# Side-chain replacements in an antibody Fv directed at a DUF7709 protein

The starting design was an antibody Fv that sat across a helix and adjoining loop of a DUF7709 domain-containing protein. All structures and binding effects here came from computation rather than measurement.

Target: MESKISTQHNQQLAQINQKIIADGETLPSVMLKDGSSVQTGTVATMLHNINLYNAGQRGTVETELELAIPTLFKVGLFDLFVPDEWLSDGNSGRQFVGRKAKEFLANKVNK

Starting design: VH: QVQLVQSGAEVKKPGASVKVSCKASGYTFTSYALNWVRQAPGQGLEWIGVIVPKNGLTWLDQKFKDRVTITVDKSTSTAYMELSSLRSEDTAVYYCARLVSEENYFDYWGQGTLVTVSS VL: EIVLTQSPATLSLSPGERATLSCRASESLAGTEFNYLNWFQQKPGQPPKLLIHAASELASGVPSRFSGSGSGTDFTLTISSLEPEDFAVYFCQQGFKLPRTFGGGTKVEIK

A model of the two together, with the target as the first chain:
């Protein structure tokens, strides 16, 4: 599955990844062998936001989790843990990510 | 059969601490966040904080963060809320409530614990 | 912190009449999947009882004379025909952000 990940998208992810690193630190974007660029630290930020979601935080947390979906596909997270595996437990934040991953796939199929 | 059974009423002096318990039954304790909410006599409802029992993480309203500790004992399916440095304005009924996380609402509440702070 | 403003503060009605209760939020409660606004009923000496979640979804065991509507910032609870047991205080509550906040309540009382 090929996804277009823009410089602006990676900059947005870099901003939200500040939630999990020390002040004054940054996480780089890296170029993959296919020439596309991905923002590092996005899986760790997803895990942080899943905890917030499970505590009952919504709004920005939902948007940030959804923003990460294309990059999570690009780095192969959902090849290792297919979206349906995220739907079957009692972890609501994980279920949210699974639903958004399935929606992402459905949109690509309909095109 | 979901039940949240709270400890009994408490009478405390200013400056003391109180620890309210909330014993859960009828569901998988670690699958739902538990919230604490209070209601002063004749007043509205005020959220105190939440705990996720699976990992013990808590989030507290800033006005309580220095005085409130929320914990769980998974082996007894019991949550605890401890409020320290009590003042007369802390007189309230304290509730625990179970969070249904997907739509983010409280479906079951404890019966309430009256805490009275008087000199 | 999200402020919820309920109106009116008191609603004096007779059994069989229609009650309309308003809740306005200081910011939108619309997430990606739900409007995170809930309604509770409370009688003296009792904990709150859930009536409506996700703005319009009737909670289990709640009579169909209760309904919720609205989105974003403006929400309404309607009781189509008041029964004697419906004379109580009604609160709205937002599930959008931490800290959770409640409206000041509307007391529905016998005229």
């Amino acid at each position: 599955m090929e996804s277009k990940i823009s410089t602006q998208h990676n900059q947005q992810l870099a901003q939200i990844n500040q939630k999990i690193i020390a002040d004054g630190e940054t996480l780089p974007s890296v170029m993959l062998k296919d020439g596309s660029s991905v923002q590092t630290g996005t899986v760790a930020t997803m895990l942080h936001n899943i905890n917030l979601y499970n505590a009952g935080q919504r709004g920005t947390v939902e948007t940030e989790l959804e923003l990460a979906i294309p990059t999570l596909f690009k780095v192969g997270l959902f090849d290792l843990f297919v979206p349906d595996e995220w739907l079957s437990d009692g972890n609501s934040g994980r279920q949210f990510v699974g639903r958004k991953a399935k929606e992402f796939l459905a949109n690509k199929v309909n095109k | 059969q979901v039940q949240l059974v709270q400890s009994g009423a408490e009478v405390k002096k200013p400056g003391a601490s109180v620890k309210v318990s909330c014993k859960a039954s009828g569901y998988t304790f670690t699958s739902y966040a538990l919230n604490w909410v209070r209601q002063a006599p004749g007043q509205g409802l005020e959220w105190i904080g939440v705990i996720v029992p699976k990992n013990g993480l808590t989030w507290l309203d800033q006005k309580f963060k220095d005085r409130v500790t929320i914990t769980v004992d998974k082996s007894t399916s019991t949550a605890y809320m401890e409020l320290s440095s009590l003042r007369s304005e802390d007189t309230a009924v304290y509730y625990c409530a179970r969070l249904v996380s997907e739509e983010n609402y409280f479906d079951y509440w404890g019966q309430g614990t009256l805490v009275t702070v008087s000199s | 912190e999200i402020v919820l403003t309920q109106s009116p503060a008191t609603l004096s009605l007779s059994p069989g009449e229609r009650a309309t209760l308003s809740c306005r939020a200081s910011e939108s409660l619309a997430g990606t999947e739900f409007n995170y606004l809930n309604w509770f009923q409370q009688k003296p000496g009792q904990p709150p009882k859930l009536l409506i979640h996700a703005a319009s979804e009737l909670a289990s065991g709640v009579p169909s004379r209760f309904s919720g509507s609205g989105s974003g910032t403006d929400f309404t609870l309607t009781i189509s025909s008041l029964e004697p047991e419906d004379f109580a205080v009604y609160f709205c509550q937002q599930g959008f952000k931490l800290p959770r906040t409640f409206g000041g309540g509307t007391k529905v009382e016998i005229k």

Numbering is sequential along each chain, not by an antibody scheme. H: and L: mark the heavy and light chains, and unprefixed residues belong to the target.

CDR-H2 lay against the helix bearing Asn51, Leu52 and Ala55. CDR-H3 and CDR-L3 met the following loop, Gly56 to Gly59, while CDR-L1 reached Arg58 and the helical residues Glu62, Phe96, Arg99 and Lys100. Each mutant was built on, and compared with, the best design so far, called the reference.

## H:p.Leu99Phe

H:Leu99, in CDR-H3, only grazed Asn54, Ala55 and Gly56. With phenylalanine there, predicted affinity stayed level with the reference, which was kept.

The ring packed on Ala55 and Gly56, and Arg58 gained contacts with H:Asn104 and L:Phe96. However, H:Val52 left Ala55 and H:Ser101 lost its hydrogen bonds to Arg58, so gains and losses may have cancelled.

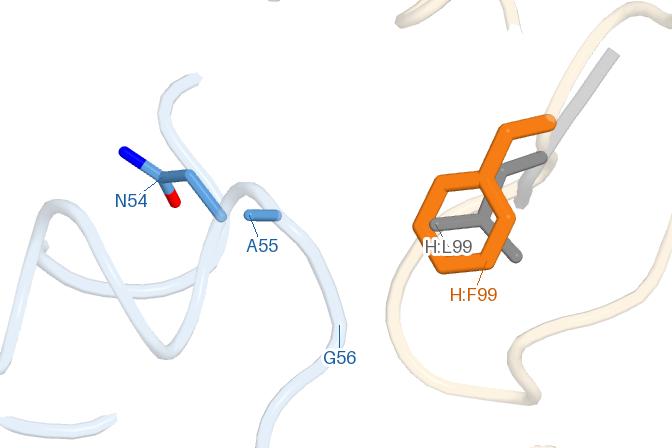
H:p.Leu99Phe beside Asn54, Ala55 and Gly56, with the old side chain gray, the new one orange and target residues blue. Each close-up shows one of several predicted models, with close polar atoms joined by dashes; the text follows the consensus of the predictions, so the two can differ.

## H:p.Asn55Gln, H:p.Asn104Thr and L:p.Leu98Val

H:Asn55 in CDR-H2 brushed Asn51. H:Asn104 in CDR-H3 hydrogen-bonded to the Gly56 backbone and packed on Gly56 and Arg58. L:Leu98 in CDR-L3 rested on Gly56 and bonded through its backbone to Gln57. In a word, the prediction was worse, and the set was dropped.

The mutant could not be placed reliably on the target. Disturbing the hold on Gly56 was a possible cause, but no single replacement could be blamed.

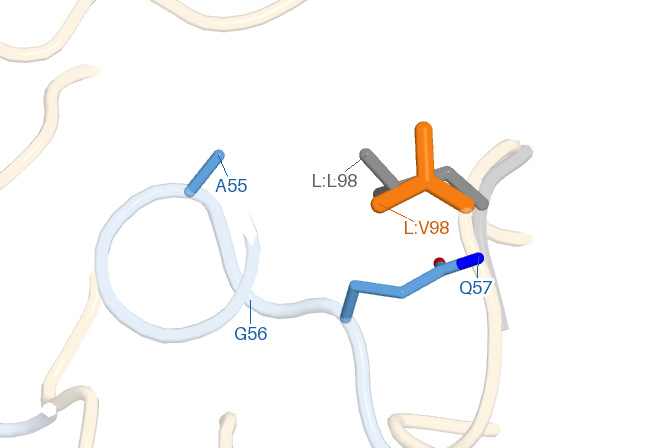
L:p.Leu98Val with Ala55, Gly56 and Gln57.

## H:p.Leu99Asp, L:p.Tyr36Arg and L:p.Leu98Pro

H:Leu99 made only glancing contacts, whereas L:Tyr36 in CDR-L1 packed on and hydrogen-bonded to both Arg58 and Glu62. L:Leu98 touched Gly56 and Gln57. Predicted affinity was greatly diminished, and the reference stood.

No dependable pose emerged. Arginine could have repelled Arg58, proline lacks a backbone NH to donate, and aspartate may have been partly buried, but these possibilities were not separated.

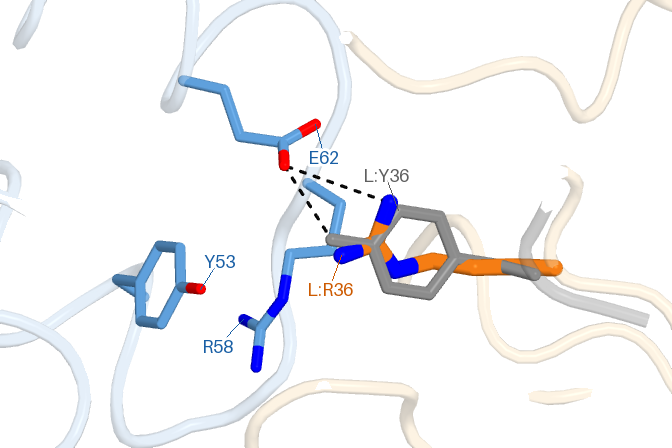
L:p.Tyr36Arg with Tyr53, Arg58 and Glu62.

## L:p.Gly95Ala

L:Gly95, in CDR-L3, lay at the fringe of Gly56 and Arg58. The computed binding call for alanine was an improvement, and this mutant became the reference.

Alanine made scarcely any contact either, and L:Arg100 lost its hydrogen bond and packing with Gly56, so the contacts did not explain the gain. Alanine allows fewer backbone conformations than glycine and may have steadied the loop.

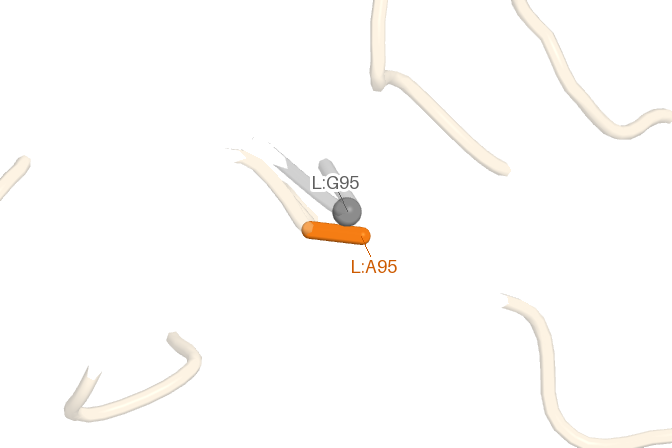
L:p.Gly95Ala, with no target residue close enough to be drawn.

## H:p.Leu34Ile

H:Leu34, in CDR-H1, had no persistent contact with the target. The isoleucine mutant matched the reference in predicted binding and was not adopted.

Isoleucine also stayed clear of the target, so this conservative swap presumably left the binding surface alone.

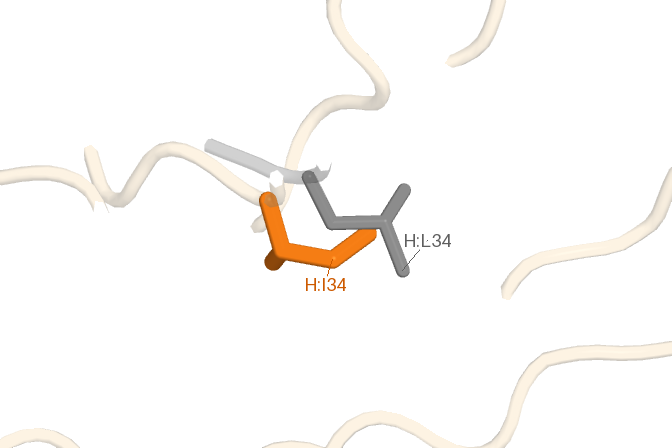
H:p.Leu34Ile, with no target residue near enough to appear.

## L:p.Tyr36Val

L:Tyr36 spanned Arg58 and Glu62 through packing and hydrogen bonds. With valine, modelled target engagement was sharply reduced, and the replacement was discarded.

The complex no longer had a well-defined pose. This single replacement showed that the prediction depended on the tyrosine, probably because its ring offered Arg58 a broad surface while its hydroxyl could bond to Glu62. Valine could do neither.

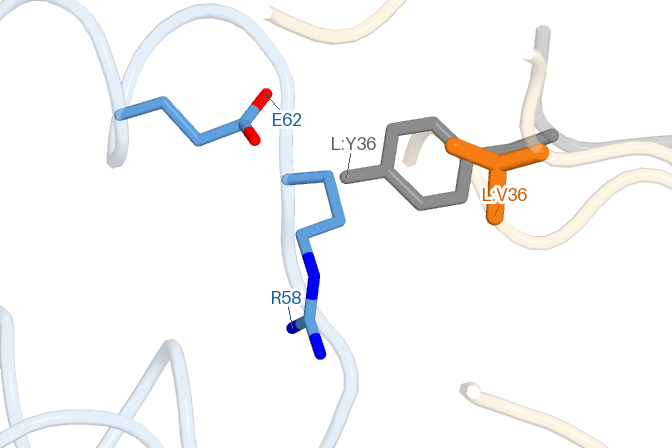
L:p.Tyr36Val with Arg58 and Glu62.

## L:p.Phe96Leu and L:p.Leu98Val

In CDR-L3, L:Phe96 paired backbone to backbone with Arg58 and packed on Gly59. L:Leu98 packed on Ala55 and Gly56 and made its backbone bond to Gln57. Predicted affinity rose, and the pair entered the reference.

Both backbone bonds survived. L:Leu96 packed on Arg58 instead of Gly59, and L:Val98 added packing on Gln57, although L:Glu33 lost touch with the target's Phe96. Smaller hydrophobic side chains may have fitted the loop more closely, but the credit could not be divided. Valine's presence here suggested that it had not alone caused the earlier triple mutant's decline.

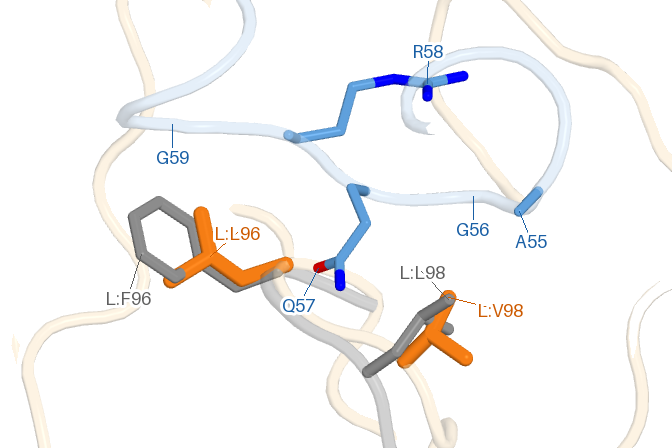
L:p.Phe96Leu and L:p.Leu98Val along the target segment from Ala55 to Gly59.

## H:p.Thr30Met and H:p.Ser101Asp

H:Thr30 in CDR-H1 skimmed Gly90. H:Ser101 in CDR-H3 bonded to Arg58 through its backbone and to Arg58 and Ser92 through its hydroxyl. The prediction, in brief, was far worse, and neither replacement was kept.

Methionine found no stable partner, and aspartate retained only the backbone bond. H:Asn55 gained a bond to Asn51, and H:Val52 took over from H:Val50 on Ala55. Despite nearby Arg58, the carboxylate formed no salt bridge and may have shed water without compensation, though methionine's share was unknown.

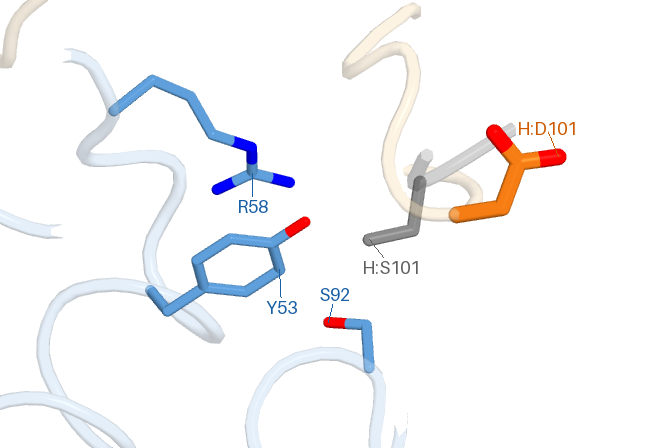
H:p.Ser101Asp with Tyr53, Arg58 and Ser92.

## H:p.Asn104Ser and L:p.Val98Gly

H:Asn104 bonded to the Gly56 backbone and packed on Arg58. L:Val98 covered Ala55, Gly56 and Gln57, with a backbone bond to Gln57. Predicted affinity was diminished, so the reference stayed.

Serine preserved the asparagine's contacts, but glycine hardly reached Gln57. Heavy-chain contacts shifted around Tyr53 and Ala55, and the salt bridge from H:Glu102 to Arg99 disappeared. Losing the valine's packing and backbone bond seemed the likelier cause, though it was not tested alone.

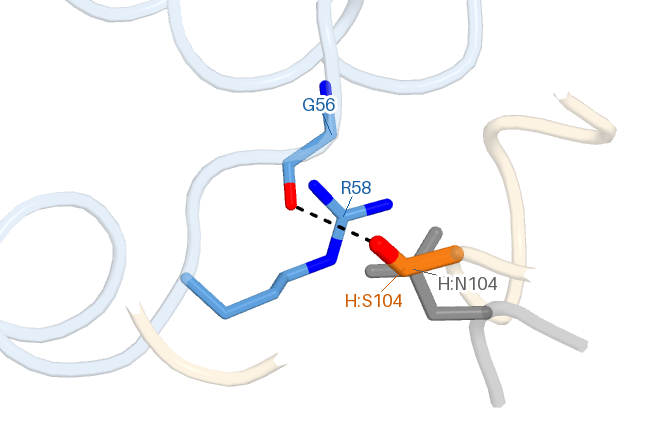
H:p.Asn104Ser with Gly56 and Arg58.

## L:p.Thr32Ile

L:Thr32, in CDR-L1, packed on Glu62 and bonded to it through the backbone. The computed binding call for isoleucine was essentially unchanged, and threonine remained.

Isoleucine kept both contacts and added packing on the target's Phe96, without evident benefit. The backbone bond, available to either residue, may have mattered more.

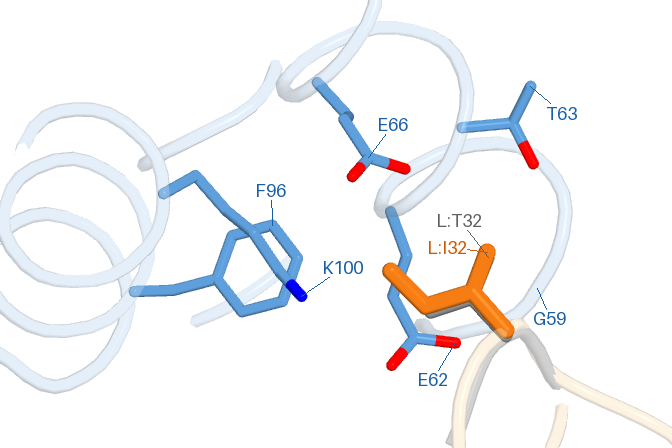
L:p.Thr32Ile among Glu62, Thr63, Glu66, Phe96 and Lys100.

## H:p.Asn104Leu, L:p.Tyr36Pro and L:p.Lys97Arg

H:Asn104 held Gly56 and Arg58, L:Tyr36 packed on Arg58 and Glu62 and bonded to the latter, and L:Lys97 in CDR-L3 just reached Gln57. This set was predicted to underperform the reference by a wide margin and was rejected.

No trustworthy pose was obtained. Given the valine result, losing L:Tyr36 could have sufficed. Leucine also lacked a side-chain donor for the Gly56 backbone.

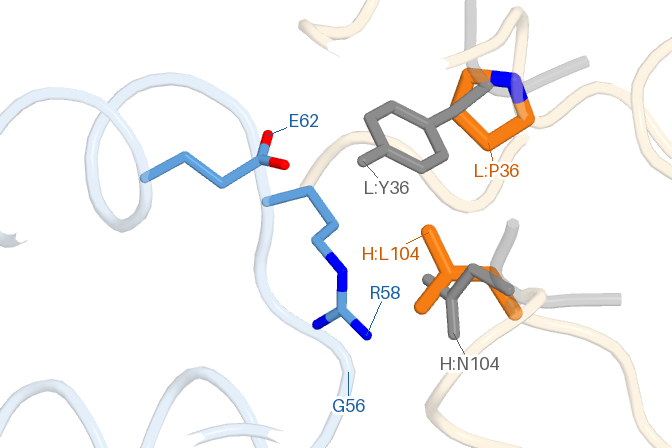
H:p.Asn104Leu and L:p.Tyr36Pro with Gly56, Arg58 and Glu62.

## H:p.Val52Leu

H:Val52, in CDR-H2, had only marginal contact with Gly90. Leucine improved modelled target engagement and was carried into the reference.

It packed on Asn51, Asn54 and Ala55, and H:Asn55 gained a hydrogen bond to Asn51. The longer side chain probably filled space against the helix, outweighing the lost contacts of H:Val50 with Ala55 and H:Ser101 with Ser92.

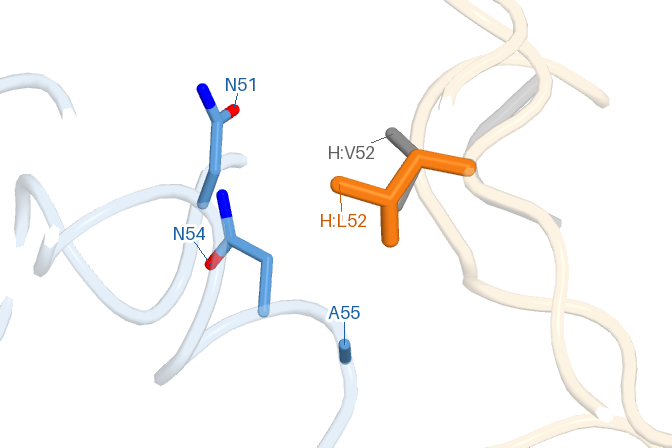
H:p.Val52Leu with Asn51, Asn54 and Ala55, the old binder laid onto the new pose.

## H:p.Ser31Asn, H:p.Ser101Gly and H:p.Glu102Ser

H:Ser31 in CDR-H1 packed on Gly90. In CDR-H3, H:Ser101 now only grazed Arg58 and Ser92, and H:Glu102 formed a salt bridge with Arg99. Predicted affinity rose, and all three joined the reference.

H:Asn31 stayed on Gly90, H:Gly101 made a backbone bond to Arg58, and H:Ser102 lightly touched Tyr53 and Ser92. New hydrogen bonds linked H:Lys54 to the Gly90 backbone and L:Thr32 to Glu66. Smaller CDR-H3 residues may have let the loops settle better, although no replacement was isolated. The salt bridge was dispensable in this combination.

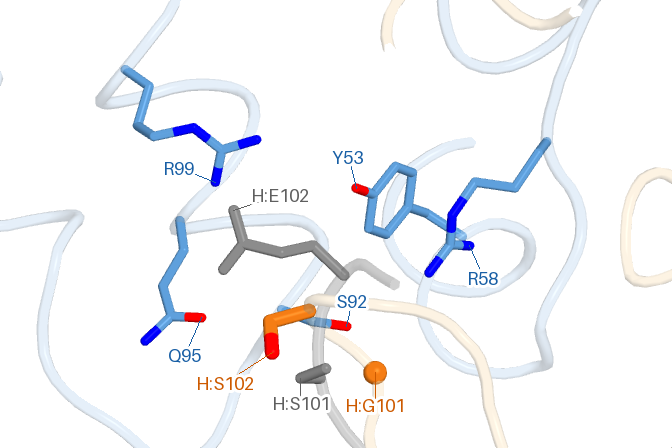
H:p.Ser101Gly and H:p.Glu102Ser with Tyr53, Arg58, Ser92, Gln95 and Arg99.

## H:p.Asn55Met

H:Asn55 hydrogen-bonded to Asn51 from CDR-H2. The one-word prediction for methionine was worse, so asparagine stayed.

Methionine made no lasting contact, and neighbouring H:Lys54 lost its bond to Gly90. The short amide probably both partnered Asn51 and helped shape the loop.

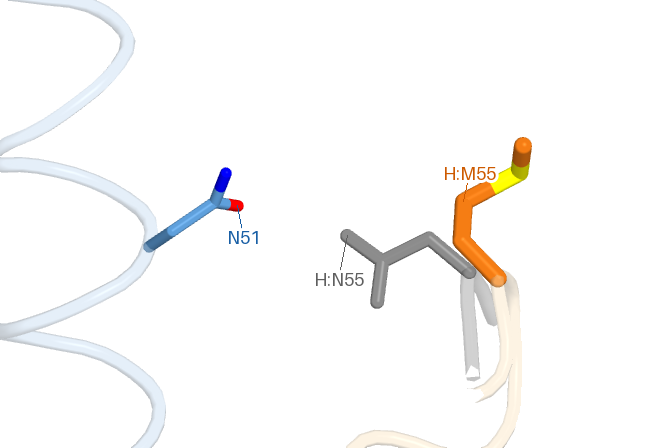
H:p.Asn55Met with Asn51.

## H:p.Gly101Asp and L:p.Thr32His

H:Gly101 bonded through its backbone to Arg58. L:Thr32 packed on Glu62, bonded to it through backbone and side chain, and also bonded to Glu66. Predicted affinity was diminished, and the pair was not kept.

Aspartate retained the backbone bond and packed on Ser92, again without a salt bridge. Histidine lost only the side-chain bond to Glu62. L:Glu33 left the target's Phe96 and approached the like-charged Glu103. Either replacement could have been responsible.

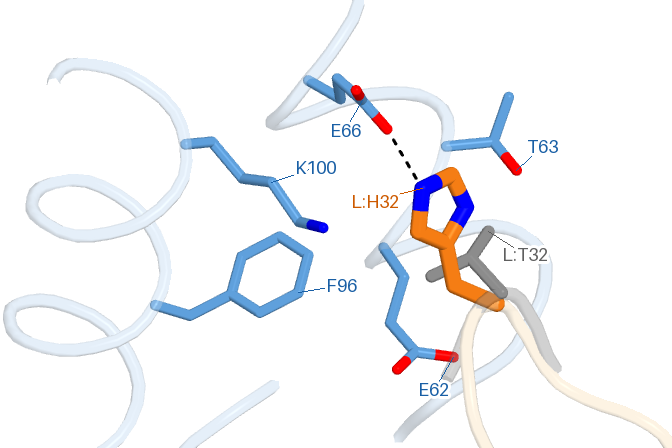
L:p.Thr32His among Glu62, Thr63, Glu66, Phe96 and Lys100.

## The final design

The best design carried H:p.Ser31Asn, H:p.Val52Leu, H:p.Ser101Gly, H:p.Glu102Ser, L:p.Gly95Ala, L:p.Phe96Leu and L:p.Leu98Val. It was predicted to bind far better than the start, with a confidently modelled interface.

Final design: VH: QVQLVQSGAEVKKPGASVKVSCKASGYTFTNYALNWVRQAPGQGLEWIGVILPKNGLTWLDQKFKDRVTITVDKSTSTAYMELSSLRSEDTAVYYCARLVGSENYFDYWGQGTLVTVSS VL: EIVLTQSPATLSLSPGERATLSCRASESLAGTEFNYLNWFQQKPGQPPKLLIHAASELASGVPSRFSGSGSGTDFTLTISSLEPEDFAVYFCQQALKVPRTFGGGTKVEIK

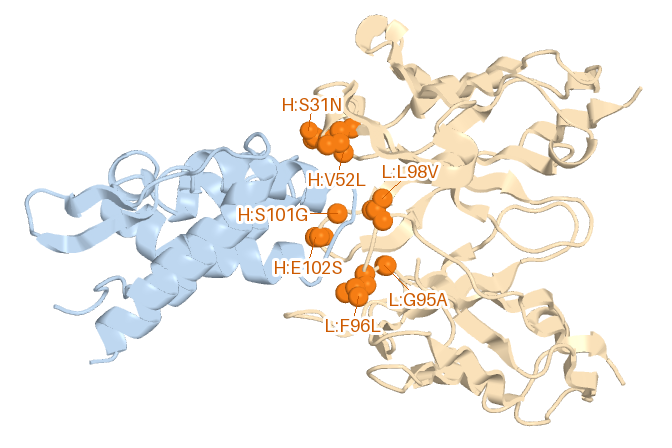
The final complex, with the target pale blue, the binder pale orange and side chains differing from the start as orange spheres.

## What the predictions favored

The target's loop from Gly56 to Gly59 was held largely by hydrogen bonds involving backbone: H:Gly101 and L:Leu96 to Arg58, L:Val98 to Gln57, and H:Asn104 to Gly56. The predictions favored modest hydrophobic side chains at L:96 and L:98, alanine at L:95, small uncharged residues at H:101 and H:102, and a polar donor at H:104. Tyrosine at L:36, spanning Arg58 and Glu62, was the clearest requirement.

The helix from Asn51 to Ala55 suited hydrophobic cover from H:Leu52, H:Leu57 and H:Trp59, with the amide of H:Asn55 bonding to Asn51. At the edges, L:Thr32 bonded to Glu62 and Glu66, L:Glu33 paired with Arg99 and Lys100, and H:Asn31 and H:Lys54 met Gly90.

The predictions argued against replacing L:Tyr36 or putting methionine at H:55. Aspartate at H:101 and glycine or proline at L:98 also looked unfavorable, though they appeared only in combinations. Extra hydrophobic bulk at H:99 or L:32 added packing but no predicted affinity.